The site on flagellar protein FliT from Cronobacter sakazakii poses a mixed chemical problem: a binder must cover hydrophobic side chains on helices and loops while accommodating the charged residues among them. The binder here is a nanobody. All structures and binding effects described are computed, not measured.

FliT sequence: MNDFISSLNNWQALYALSNTMLSLANSGQWDELIEQEVKYVTLVEAIARNPIEPDNSVFQEKARELLTKVLANEAALKIKLQARMEELRVLIEQNGNQKSLVSAYGKLSGNVLMPNDFNQ

Starting nanobody: QWQLVESGGGLVQAGGSLRLSCTASGFSLIIMNMGWYRQTAGNEREWVAFINVLGSTDYADSVKGRFTISRDNAKNTVYLQMNSLKPEDTAVYYCAARSAFLFVNSRYWGQGTPVTVSS

A model of the two together, with the target as the first chain:
Amino acid sequence: MNDFISSLNNWQALYALSNTMLSLANSGQWDELIEQEVKYVTLVEAIARNPIEPDNSVFQEKARELLTKVLANEAALKIKLQARMEELRVLIEQNGNQKSLVSAYGKLSGNVLMPNDFNQ
Amino acid sequence: QWQLVESGGGLVQAGGSLRLSCTASGFSLIIMNMGWYRQTAGNEREWVAFINVLGSTDYADSVKGRFTISRDNAKNTVYLQMNSLKPEDTAVYYCAARSAFLFVNSRYWGQGTPVTVSS
Repeated sequence: MNDFISSLNNWQALYALSNTMLSLANSGQWDELIEQEVKYVTLVEAIARNPIEPDNSVFQEKARELLTKVLANEAALKIKLQARMEELRVLIEQNGNQKSLVSAYGKLSGNVLMPNDFNQ
Repeated sequence: QWQLVESGGGLVQAGGSLRLSCTASGFSLIIMNMGWYRQTAGNEREWVAFINVLGSTDYADSVKGRFTISRDNAKNTVYLQMNSLKPEDTAVYYCAARSAFLFVNSRYWGQGTPVTVSS
């Protein structure tokens, strides 16, 4: 009982945080978005450590629903991140390699442009 | 603690079949993209097959039509069905898991299971 409820709470919190991060991207609050990364990773790791019981179909169905919603938010967020990186790339070209622009680009590029290990 | 454990490897005649299994303990595969790799002595690991969290698959050209990857999240297990095996498929096969989510860079490897395909 407690493990089931705690696991669903982690999934619901991950979905809520993914919405917050997308909202931060939509409003151009990039530093605040990056500050959420540790919390996001922590929730994903908590979900990973709580394996699904095979005979709990209600939990499995709800978790799959939340998974689909989070992945949709991530797809939208990735588009926003890629657009921001392109904006920064143009600014770097126009203004030289200002430290703040290069730093901002670097913080984003590690999360978005990294190749998929399975295709390499 | 967490781990991935492969099984099902062994010795098989050319033209034969094997099914490899990869079972996770200590963490859930429901949020993991999964892959199979193989390695021969003196070479880098070669990607073989991929399956994402929604069940979409992809394969290296050398195994398309012969190998099938699948997942059973209820058993926390990923499979590689290998048909029409050839001597060049001889390798140590590794299971790999990586989070499907952005910002999470954790990657997990199994210990490997040897497959030998004899002429």

Numbering runs sequentially along each chain, without an antibody scheme. Changes are always in the nanobody and are made to the working design, the best so far.

## Candidate 1: F103W

Phe103 in CDR3 rests against FliT Met21, Glu37, Tyr40, Leu77, Leu81 and Asn111. In the F103W variant, predicted recognition of FliT is poorer. Tryptophan hydrogen-bonds to the Asn111 backbone but loses Leu81, suggesting that the larger ring fits less well.

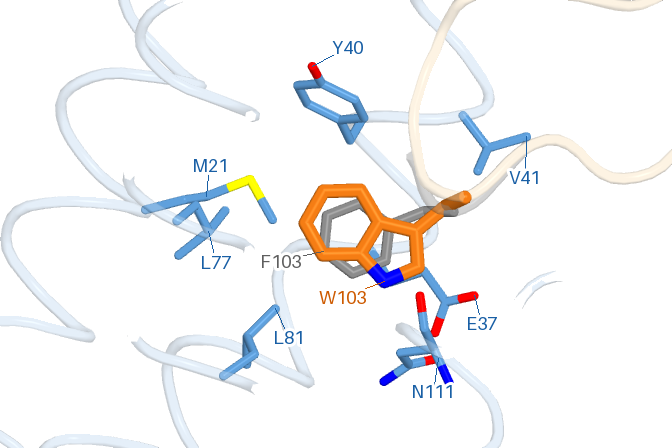
F103W beside FliT Met21, Tyr40, Leu77 and Asn111, with the old side chain gray, the new one orange and target residues blue. In every panel, a dashed line is a polar contact in that particular model; the text counts only contacts that most of the models share.

## Candidate 2: G35Q/F50T/V53L/R98N

Binder Phe50 and Arg98 contact FliT Phe118, which Gly35 only grazes. Arg98 also pairs with FliT Asp117, and Val53 meets FliT Leu67. This variant is predicted to bind more loosely. Gln35 and Leu53 add contacts, but Asn98 trades the salt bridge for a hydrogen bond to the FliT Asn116 backbone, one possible cost among four changes.

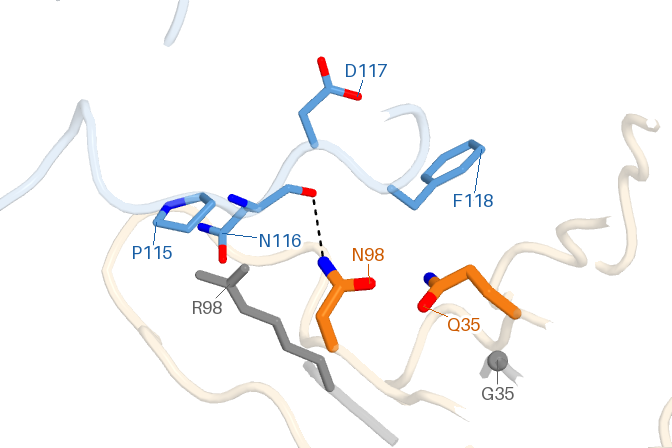
R98N and G35Q near FliT Pro115, Asn116, Asp117 and Phe118.

## Candidate 3: F27W/F50L/V53E/A100V

Binder Phe50 and Val53 lie against FliT Phe118 and Leu67, respectively. Phe27 brushes FliT Ala48, and Ala100 skims FliT Leu71 and Glu74. Following these changes, the modelled complex shows greatly impaired binding. Glu53 sits against Leu67 and Leu71, where a partly buried charge may be costly, although its effect is not isolated.

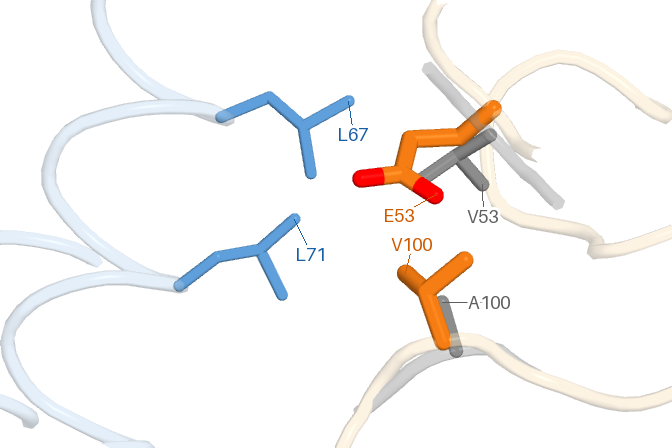
V53E and A100V beside FliT Leu67 and Leu71.

## Candidate 4: F27L/S28V/A97L/L102Y

The backbones of binder Ser28 and Leu102 hydrogen-bond to FliT Ala48 and Glu74, respectively, while Phe27 and Ala97 hardly reach the target. With these changes applied, predicted binding is sharply reduced. No reliable pose emerges, so contacts cannot explain the loss.

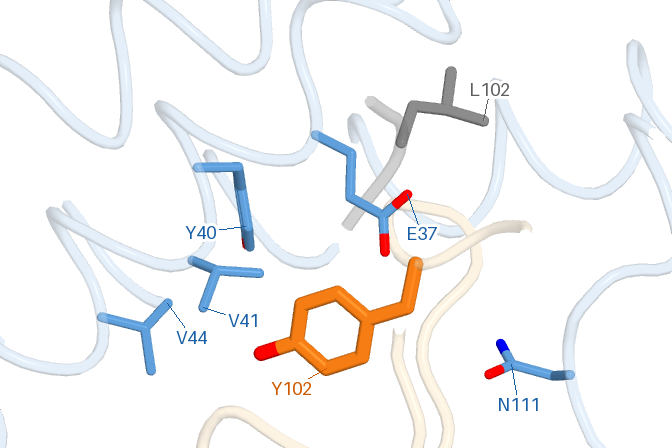
L102Y, with the old binder laid onto the new pose, near FliT Glu37, Tyr40, Val41 and Val44.

## Candidate 5: I30F

Ile30 in CDR1 touches only FliT Ile52. With I30F, the binder is predicted to outperform the working design. Phenylalanine keeps that contact and adds FliT Trp11, Ala63, Arg64 and Leu67, probably filling a largely nonpolar space that isoleucine leaves open. I30F is carried forward.

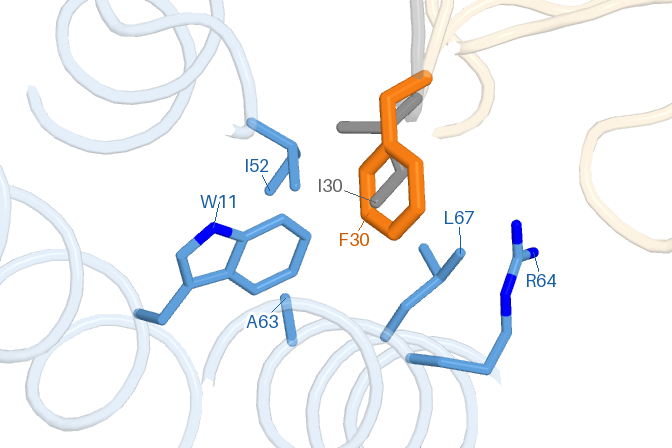
I30F among FliT Trp11, Ile52, Ala63, Arg64 and Leu67.

## Candidate 6: V104F

Val104 in CDR3 sits on FliT Val41 and Val44. On this prediction, V104F would make binding weaker. The ring retains both valines and reaches FliT Glu45, so the added contact brings no benefit. This helical surface may suit a compact side chain.

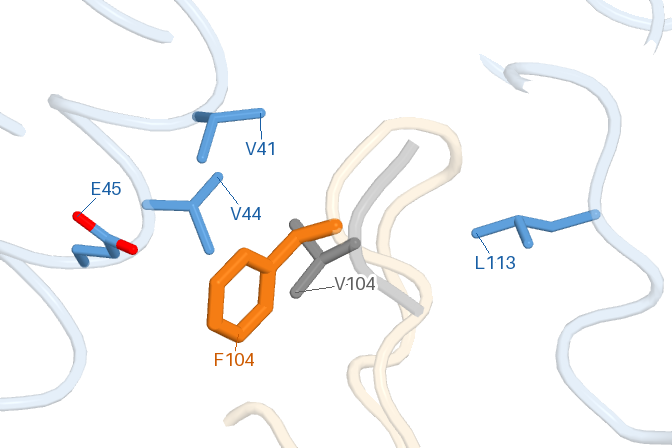
V104F beside FliT Val41, Val44 and Glu45.

## Candidate 7: M34I/A100H/F101R/R107D

Phe101 in CDR3 nestles among FliT Trp11, Leu14, Val44, Leu67, Val70, Leu71 and Glu74. Binder Arg107 touches FliT Phe118, while Met34 and Ala100 make marginal contact. In this variant, computed recognition is far poorer, and the pose is uncertain. Putting a charge in Phe101's hydrophobic pocket is a plausible cause, though the other changes may contribute.

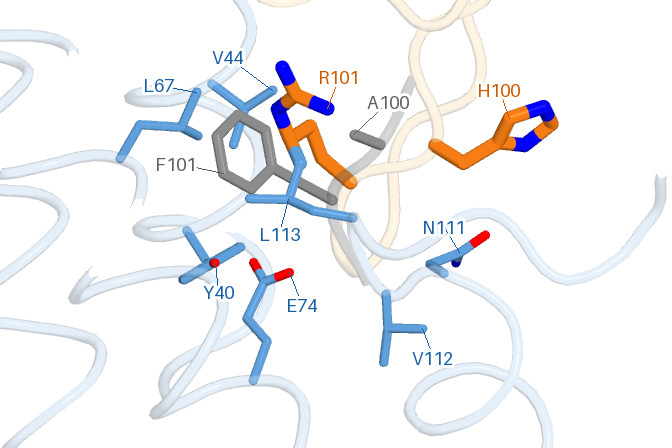
F101R and A100H with FliT Tyr40, Val44, Leu67 and Glu74.

## Candidate 8: S99D

Ser99 in CDR3 makes a backbone hydrogen bond to FliT Asn116. The S99D binder is expected to hold the target more loosely. That bond disappears and aspartate merely brushes FliT Val44, perhaps because the unpaired charge disturbs the loop.

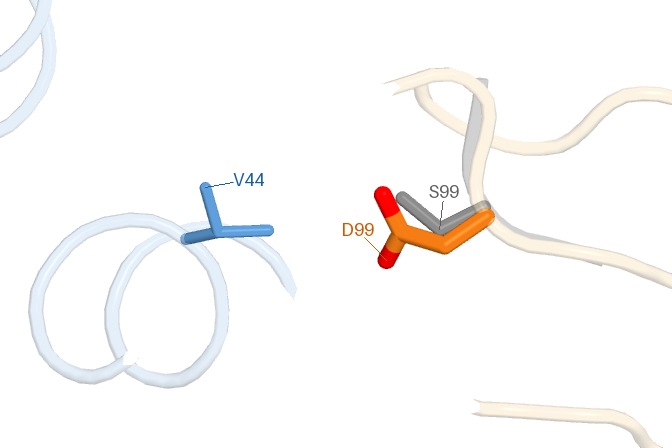
S99D near FliT Val44.

## Candidate 9: N33H/A96M/R98N/F101Q

Binder Ala96 and Arg98 contact FliT Phe118, Asn33 grazes it, and Phe101 fills its pocket between helices. Following these changes, the complex shows severely impaired binding in the prediction, with no dependable pose. A polar replacement for Phe101 is again a suspect, but so is R98N, which also appeared in candidate 2.

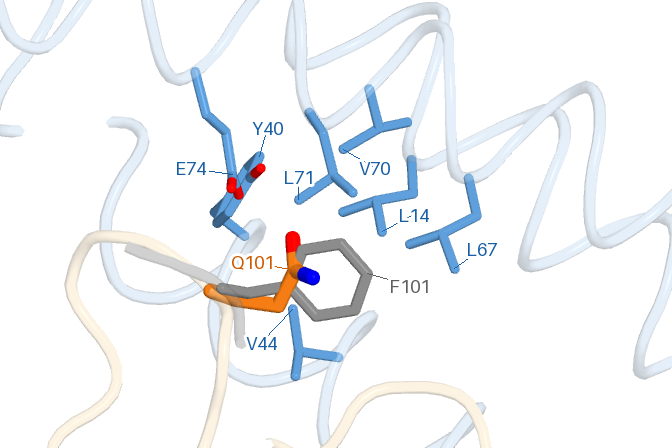
F101Q with FliT Leu14, Val44, Leu67, Val70 and Leu71.

## Candidate 10: F30I/N33Y/S99D/N105R

Binder Phe30 occupies the patch around FliT Trp11, and Ser99 bonds to FliT Asn116. Asn33 and Asn105 have little or no steady contact. With these changes applied, modelled binding is much reduced. The binder cannot be placed with confidence, but the set undoes the helpful I30F and repeats the unfavorable S99D, and both probably contribute.

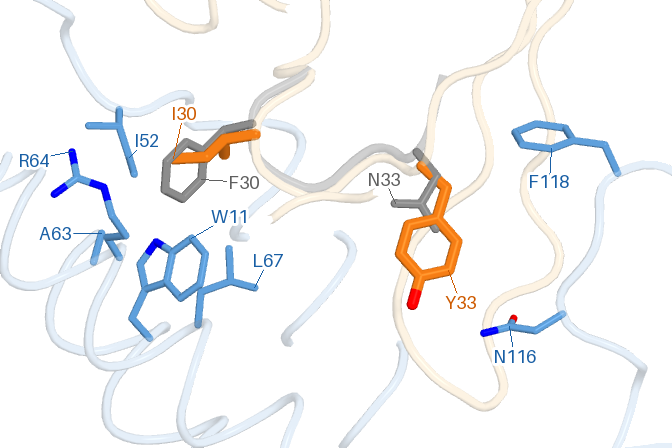
F30I and N33Y with FliT Trp11, Ile52, Leu67, Asn116 and Phe118.

## Candidate 11: L102R

Leu102 in CDR3 leans on FliT Glu74 and bonds to it through the backbone. With L102R, the binder is predicted to underperform the working design. Arginine keeps that bond but approaches FliT Lys78, the pose shifts, and binder Phe30 loses FliT Ile52 and Leu67. Repulsion between the positive charges is a likely reason.

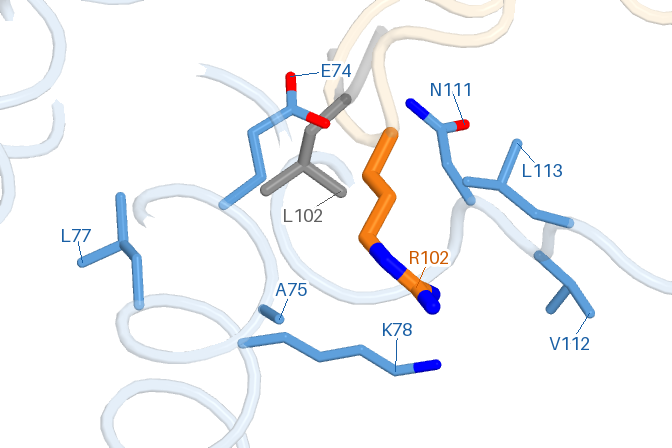
L102R near FliT Glu74, Lys78, Asn111 and Leu113.

## Candidate 12: S28T/L29I/F30I/R107D

Binder Ser28 contacts FliT Ala48 and Pro51, Leu29 has no steady partner, Phe30 fills its patch, and Arg107 touches FliT Phe118. On this prediction, the changes would make binding slightly weaker. Thr28 preserves the backbone bond to Ala48, but Ile30 reaches only FliT Ile52, and Asp107 lies near the like-charged FliT Asp117. Losing the ring plausibly contributes.

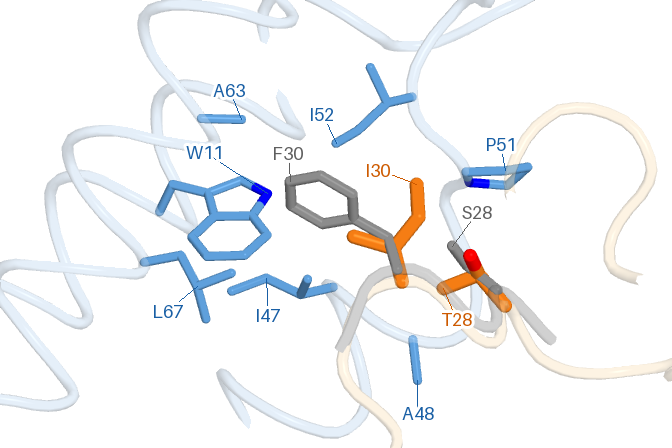
F30I and S28T beside FliT Trp11, Ala48, Pro51 and Ile52.

## Candidate 13: L54Q

Leu54 in CDR2 only grazes FliT Thr68. In the L54Q variant, predicted recognition is slightly better. Glutamine settles against FliT Leu71, which may explain the small gain. L54Q joins I30F in the working design.

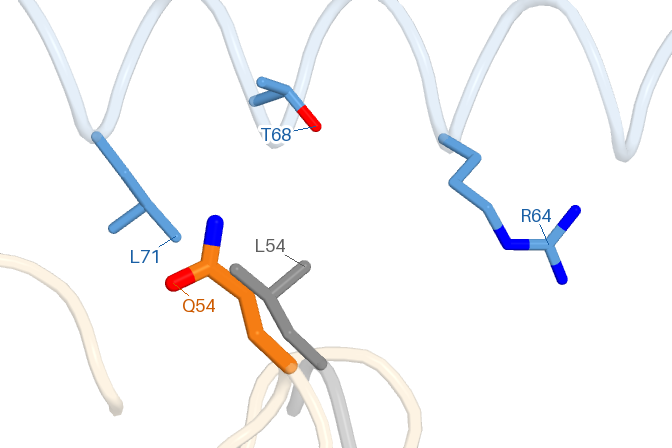
L54Q near FliT Arg64, Thr68 and Leu71.

## Candidate 14: R107E

Arg107 in CDR3 rests on FliT Phe118. The R107E variant is computed to bind about as well as the working design. Glutamate lies near FliT Asp117 without an evident net penalty, suggesting that charge matters little at this position. The change is not kept.

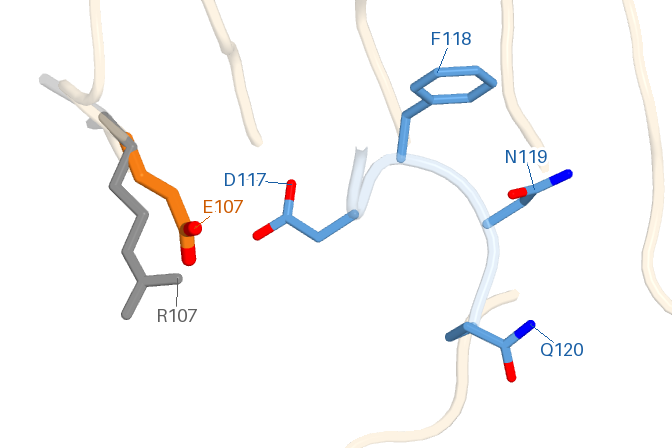
R107E beside FliT Asp117 and Phe118.

## Candidate 15: L102M

Binder Leu102 now contacts FliT Lys78 as well as Glu74. Following L102M, the modelled complex shows essentially unchanged binding. Methionine keeps the backbone bond and gains FliT Leu77 while binder Phe103 loses it, possibly an even trade. The working design stays as it is.

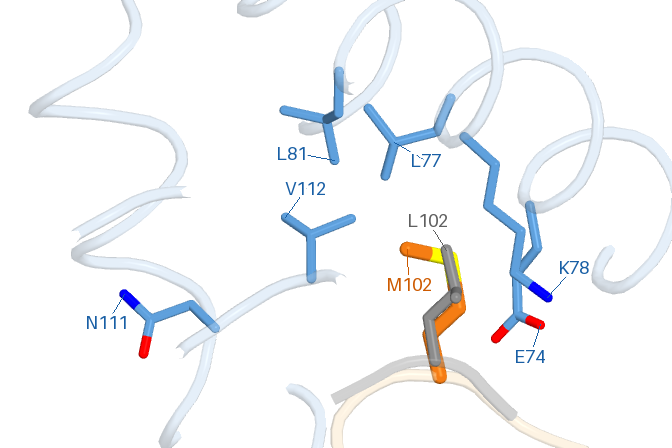
L102M beside FliT Glu74, Leu77 and Lys78.

## Candidate 16: S28T/Q54L/L102M/S106T

Binder Ser28 bonds to FliT Ala48, Gln54 touches FliT Leu71, Leu102 meets FliT Glu74 and Lys78, and Ser106 has no steady partner. With these changes applied, predicted binding is slightly enhanced. Thr28 keeps its bond, Met102 adds FliT Leu77, Leu54 gives up Leu71, and Thr106 remains unengaged. The contacts do not single out a cause. All four changes are kept, returning position 54 to leucine.

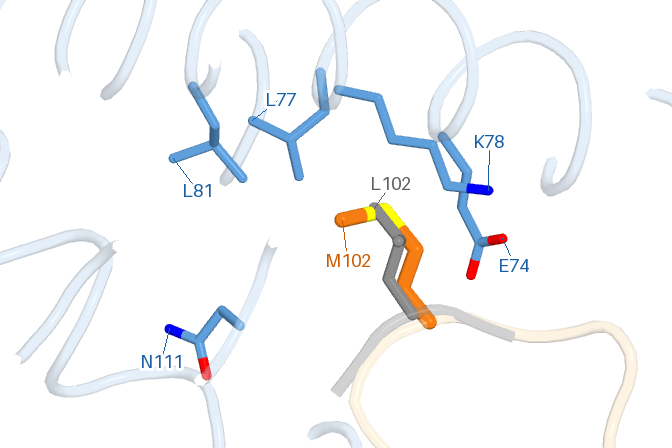
L102M with FliT Glu74, Leu77, Lys78 and Leu81.

## The resulting design

Candidate 16 is the best overall and differs from the start by S28T/I30F/L102M/S106T. It is predicted to bind far better than the starting nanobody, with a confidently modelled interface.

Final nanobody: QWQLVESGGGLVQAGGSLRLSCTASGFTLFIMNMGWYRQTAGNEREWVAFINVLGSTDYADSVKGRFTISRDNAKNTVYLQMNSLKPEDTAVYYCAARSAFMFVNTRYWGQGTPVTVSS

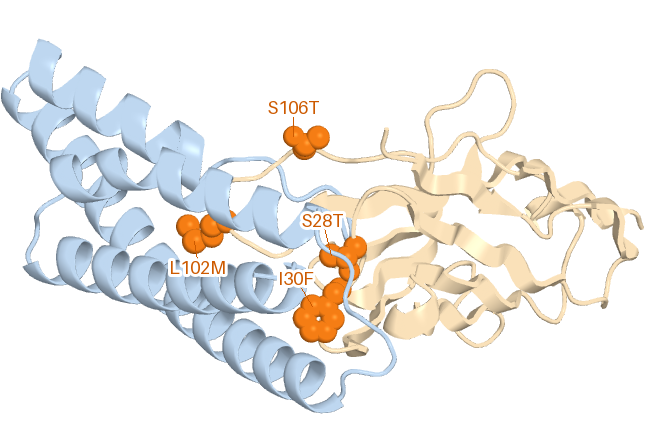
The final complex, with FliT pale blue, the nanobody pale orange and side chains that differ from the start as orange spheres.

The predictions favor hydrophobic side chains sized to FliT's helical surface. On the binder, phenylalanine at 30 gives the clearest single gain. Phenylalanine is preferred to tryptophan at 103, valine to phenylalanine at 104, and leucine or methionine serves at 102. Phe101 appears central, although it was replaced only alongside other changes. Backbone hydrogen bonds from positions 28 and 102 support this packing, while binder Tyr37, Trp47, Phe50, Ala96 and Arg98 surround FliT Phe118.

The predictions disfavor arginine at 102, beside FliT Lys78, and aspartate at 99. Less directly, they argue against polar residues at 101, glutamate at 53 and the loss of Arg98. Positions 54 and 107 appear more tolerant.